# Side-chain substitutions in a minibinder against a Burkholderiaceae phage protein

The target is a phage protein from Burkholderiaceae, possibly a single domain of it.

Target sequence: MSLTSLQAEHVAKVYPECRAEMTGYLKGSAQVVIYRQDECGDDVPPYAIRVEGTDFWIDCCATPEDARKRAEMLGLMVLKVQG

Starting minibinder: HLSRKKQRFMLMQMARFKLRKAGVRPSNRHLARLVRILERKAGSIDALYRMVRERKIASARAEGNVLVFYDKNGNVVYTVPKEEVFQ

This is the structural model for those sequences.
């Protein structure tokens, strides 16, 4: 199954090392966890979207609501929101 | 066009993968510090992001007290003291 336009746009924005893994997770509708990561300070949006069972980040957002919306727009299944 | 904050986030993921291949398992705080150091060396987060996308930074090694970053041809691009990252 090919990527949607939104998924393809997302993959195009990442660096080459992540593109294959990102594509695989998006095509597979991976299960994700949304969590607050505070260790990085104000330099990054605090709510990370992580593939369940891995440390692979799909994206990050300013609020948990935005992160859920982003994950759903990318075709991912949100298992839980922590933090 | 990723925002600067999202570029930084994705560069932290890149750094995690490169450091793991170098035999190091960094925390998110370590990754944030490393990206800030590399940002200063590159001049801006956008310049750093572009360098990674163009494979002008392609790999890393841990060599004694330093992390050494290489381009796609094996040339040293940057060195970073481990102390600046892990303390």

All structures and binding outcomes here are predictions from computed models, not measurements.

## 1. Candidate R16N

In the binder's first helix, R16 forms a salt bridge with target D55 and hydrogen-bonds to its backbone. Introducing R16N into the starting design greatly loosens its predicted grip. N16 keeps the hydrogen bond and touches target W57, but the shorter, neutral side chain forms no salt bridge, which may contribute to the loss.

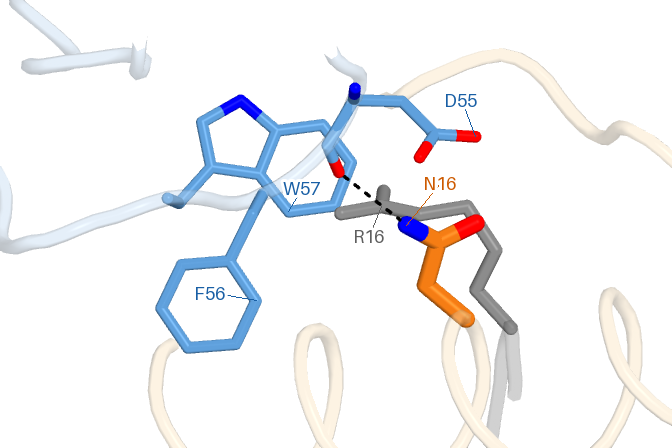
R16N beside target D55, F56 and W57, with the old side chain gray, the new one orange and target residues blue. Only one of the repeated predictions is pictured each time, with dashes for its possible hydrogen bonds; the discussion ignores those that don't recur across predictions.

## 2. Candidate R53E

Binder R53, in the third helix, hydrogen-bonds to the backbone of target A12 and lies near the like-charged R19. Versus the starting design, R53E is predicted to bind about equally well and is not kept. E53 only grazes target K13 and P16, so relief of repulsion may offset the lost hydrogen bond.

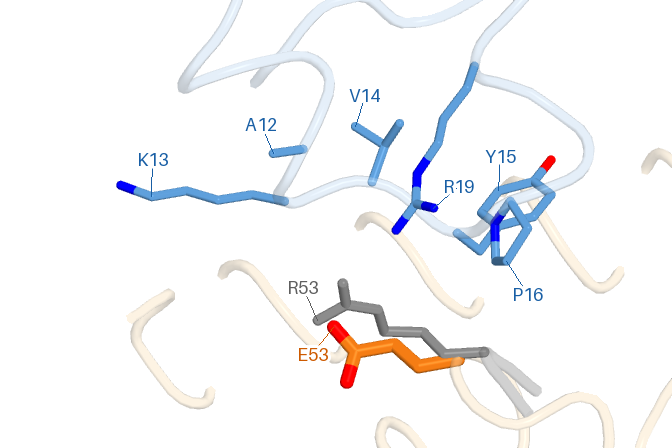
R53E with target A12, K13, P16 and R19.

## 3. Candidate K5R, K6E, A32V

Binder K5 contacts target D42, D43 and P45, while K6 rests on C60 and pairs with D59, near R70. A32, in the second helix, lightly brushes target C40. These substitutions likely make the design a far looser binder. No reliable bound arrangement emerges. Placing glutamate near the acidic D59 is a plausible cause, but no substitution is tested alone.

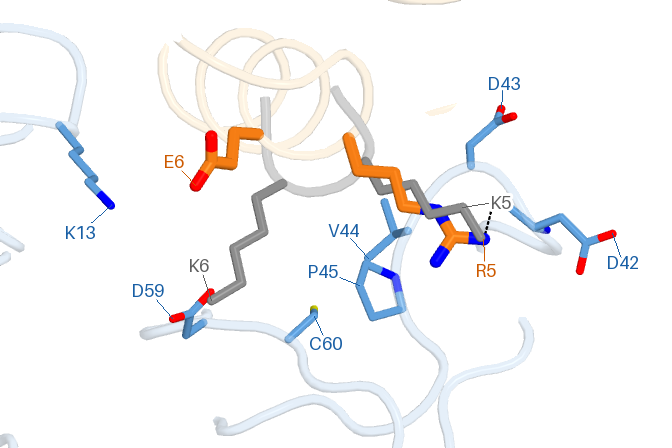
K5R and K6E with target D42, D43, P45, D59 and C60.

## 4. Candidate R8F

R8, in the binder's first helix, lies against target D43 and V44. Following R8F, the binder is expected to bind about as strongly as before, and the substitution is dropped. F8 touches the same residues, suggesting that positive charge is dispensable here.

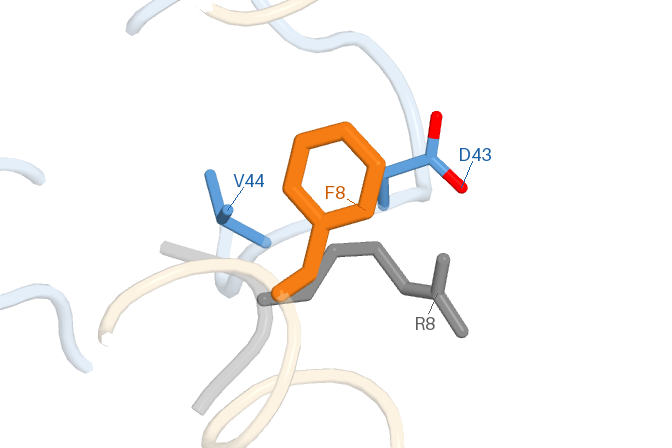
R8F with target D43 and V44.

## 5. Candidate R8L

Leucine now replaces the same arginine beside target D43 and V44. Grafting R8L onto the starting design loosens its modeled grip. L8 keeps both contacts, so they do not explain why it fares worse than phenylalanine.

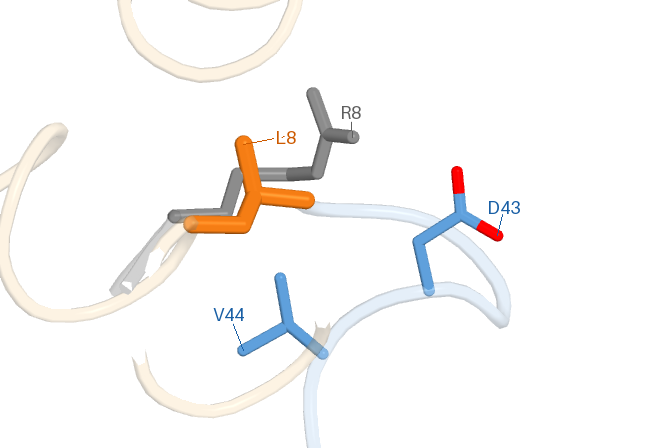
R8L with target D43 and V44.

## 6. Candidate F9K, R16N, R53K

Binder F9, in the first helix, nestles among target V44, A48, W57, D59 and C60, while R16 and R53 engage D55 and A12. Versus the starting design, this candidate is predicted to bind far worse. The model cannot place it with confidence. Lysine probably suits the largely nonpolar site of F9 poorly, but R16N alone already causes a large loss.

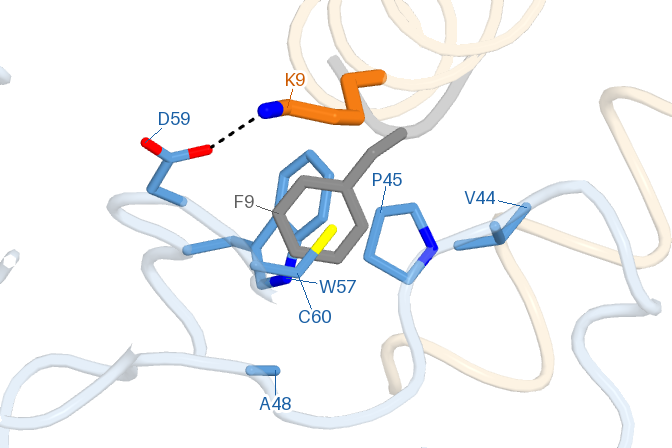
F9K with target V44, A48, W57, D59 and C60.

## 7. Candidate Y49H

Y49, in the binder's third helix, hydrogen-bonds to the backbone of target K13. Y49H likely makes the design a tighter binder, and it becomes the best design so far. H49 both touches and hydrogen-bonds to target Y15, and binder Q7 gains a hydrogen bond to it too. The smaller polar ring may fit this loop better in the present sequence.

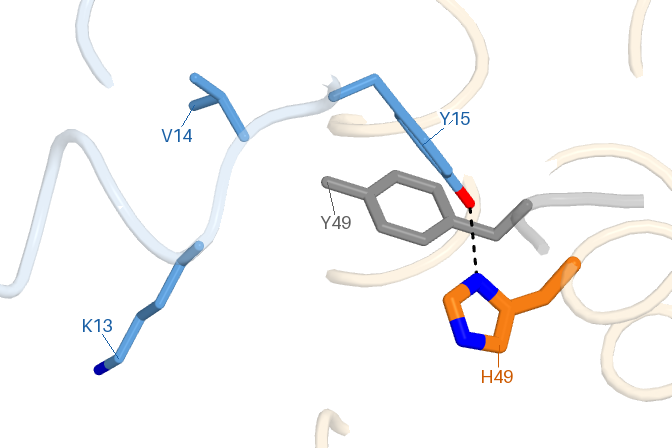
Y49H with target K13, V14 and Y15.

## 8. Candidate M10F

M10, in the binder's first helix, rests on target K13, V14 and Y15. Following M10F, the binder is predicted to bind more strongly, and the substitution joins H49 in the best design so far. F10 keeps V14 and Y15 and reaches D59. A broad, rigid ring probably covers this surface better than flexible methionine.

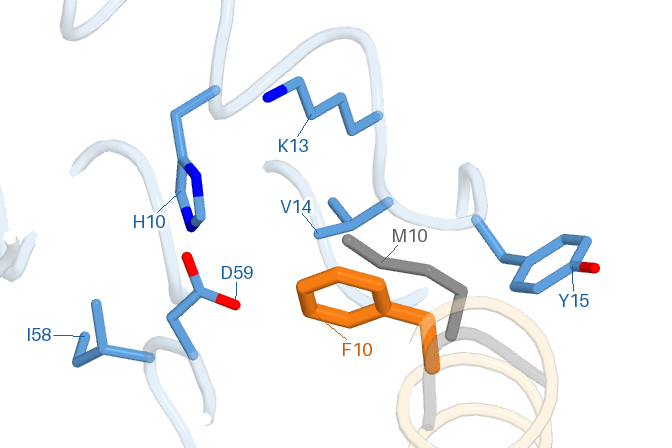
M10F with target K13, V14, Y15 and D59.

## 9. Candidate A32M

Binder A32 now sits against target C40. Adding A32M to the best design so far loosens its computed grip. M32 extends to target D43, but binder R16 loses its salt bridge with D55. The added bulk may shift how the helices sit on the target.

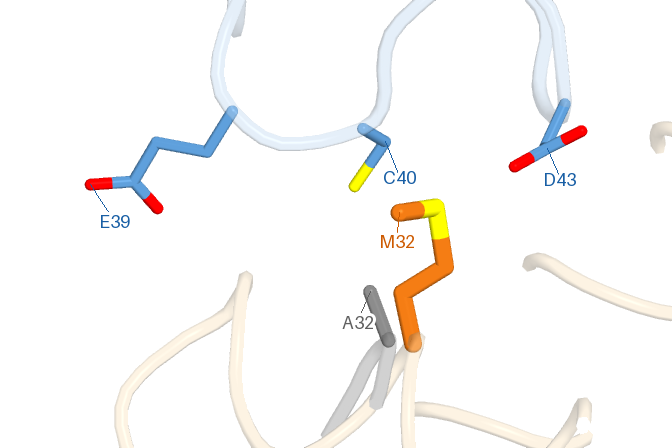
A32M with target E39, C40 and D43.

## 10. Candidate F9W, F10V, A32G

Binder F9 fills the site between target V44 and C60, F10 covers V14, Y15 and D59, and A32 touches C40. Versus the best design so far, this combination is expected to bind far worse. W9 trades V44 and A48 for V14 and I58, V10 retains only Y15, and G32 makes no lasting contact. Poorer packing is a likely cause, though it cannot be assigned to one substitution.

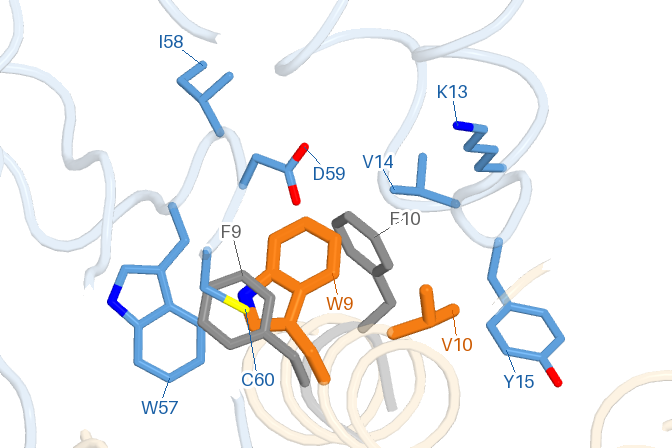
F9W and F10V with target V14, Y15, W57, I58 and D59.

## 11. Candidate Q13T

Q13, in the binder's first helix, touches target C18, F56 and W57 and hydrogen-bonds to the W57 backbone. Q13T likely yields a looser binder than the best design so far. T13 contacts only C18, apparently being too short to reach that backbone.

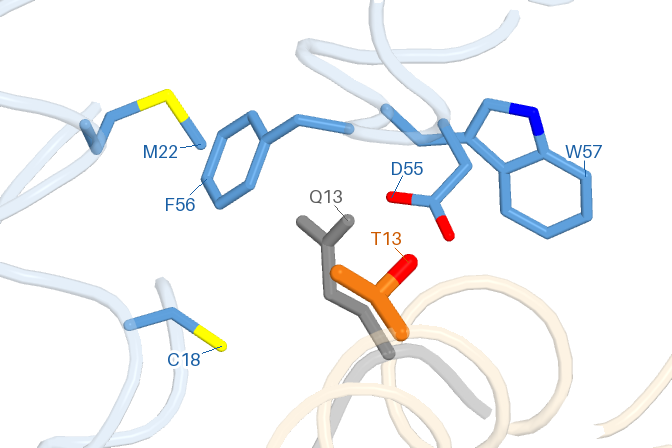
Q13T with target C18, F56 and W57.

## 12. Candidate M12I, H49Y, E83S

Binder M12, in the first helix, lies on target C40 and W57. H49 engages target Y15, and E83, in a loop, has no persistent target contact. Following these substitutions, predicted binding is stronger, and all three enter the best design so far.

I12 keeps both partners, and S83 remains uninvolved. The restored Y49 touches target V14 and hydrogen-bonds to the K13 and Y15 backbones, while binder R8 gains a salt bridge with D43. No substitution is isolated, so the gain does not show that tyrosine now surpasses histidine.

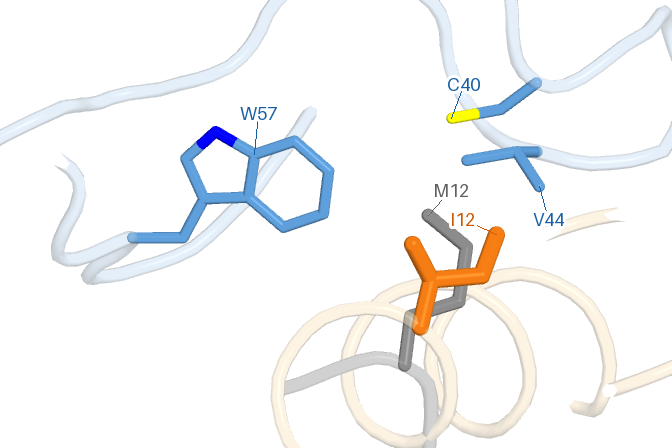
M12I with target C40, V44 and W57.

## 13. Candidate F9Y

Binder F9 still contacts target V44, A48, W57, D59 and C60. Grafting F9Y onto the best design so far loosens its predicted grip. Y9 adds a hydrogen bond to the D59 backbone but loses V44. Accommodating the hydroxyl may displace the ring from its nonpolar seat.

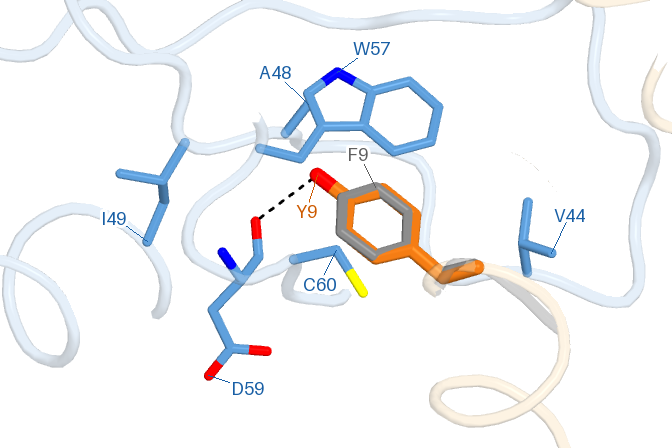
F9Y with target V44, A48, W57, D59 and C60.

## 14. Candidate Q13I

Binder Q13 lies against target W57 and hydrogen-bonds to its backbone. Versus the best design so far, Q13I is modeled to bind far worse. I13 touches C18 and W57, but its side chain cannot hydrogen-bond. Threonine also loses this bond, suggesting that the site needs both the reach and the polar tip of glutamine.

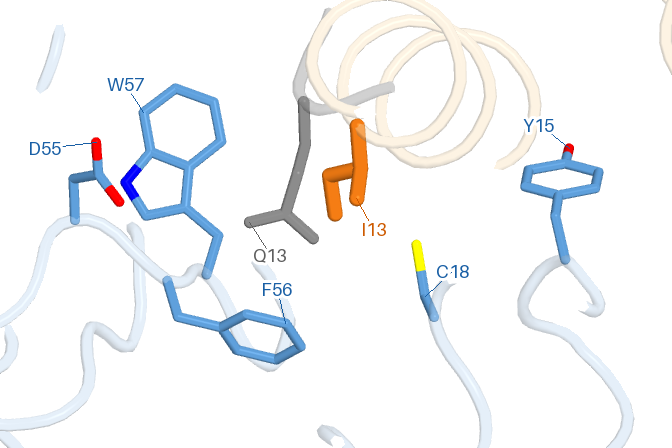
Q13I with target C18, F56 and W57.

## 15. Candidate F10L

Binder F10 now spans target H10, V14, Y15 and I58. F10L likely produces a far looser binder than the best design so far. L10 keeps only V14. Together with the methionine and valine variants, this suggests that the patch needs aromatic breadth as well as hydrophobicity.

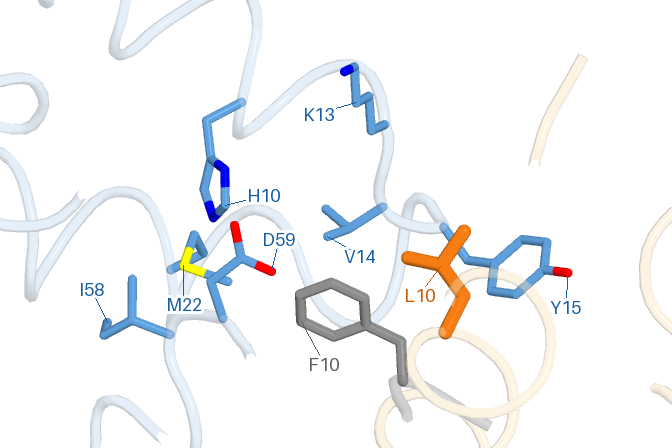
F10L with target H10, V14, Y15 and I58.

## 16. Candidate Y49Q

Binder Y49 touches target V14 and hydrogen-bonds to the K13 and Y15 backbones. Following Y49Q, the binder is predicted to bind more weakly. Q49 merely rests on Y15. Tyrosine and histidine both hydrogen-bond to this loop, perhaps because a ring holds their polar groups in position.

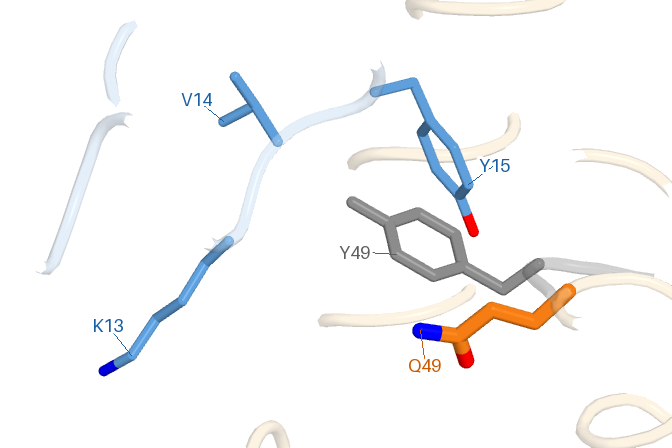
Y49Q with target K13, V14 and Y15.

## What the predictions favor

The best design overall is candidate 12, which is predicted to bind far better than the start, with a confidently modeled interface. It carries M10F, M12I and E83S, with position 49 back to tyrosine.

Final sequence: HLSRKKQRFFLIQMARFKLRKAGVRPSNRHLARLVRILERKAGSIDALYRMVRERKIASARAEGNVLVFYDKNGNVVYTVPKSEVFQ

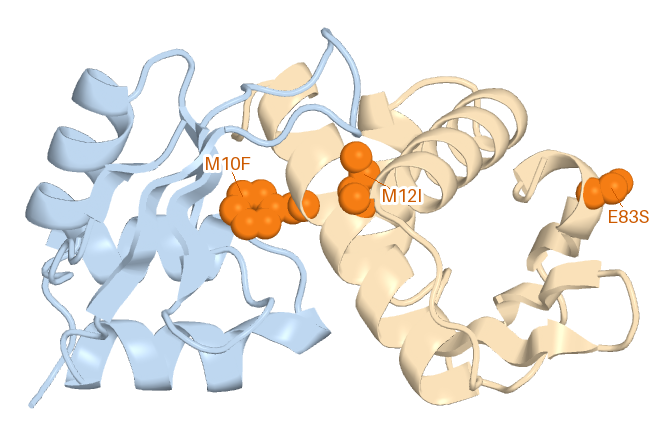
The final complex, with the target pale blue, the binder pale orange and side chains that differ from the start as orange spheres.

The binder's first helix carries most of the interface. The predictions favor phenylalanine at position 9, among target V44, A48, W57 and C60, and at position 10, over V14, Y15 and I58. They favor glutamine at 13, bonding to the W57 backbone, and arginine at 16 beside D55, although its salt bridge is absent from the final model. Nonpolar isoleucine or methionine fits position 12, against C40 and W57.

Elsewhere, position 49 favors a hydrogen-bonding ring facing the target's K13–Y15 stretch, and position 32 favors alanine against C40. Basic binder residues meet the target's acids: K6 with D59, R8 and R36 with D43, R20 with D55, and K18 and R55 with E17. Not every charge appears essential, since R8F and R53E are tolerated.

The predictions disfavor a hydroxyl on the ring at 9, leucine at 8 or 10, short branched side chains at 13, asparagine at 16, methionine at 32 and glutamine at 49.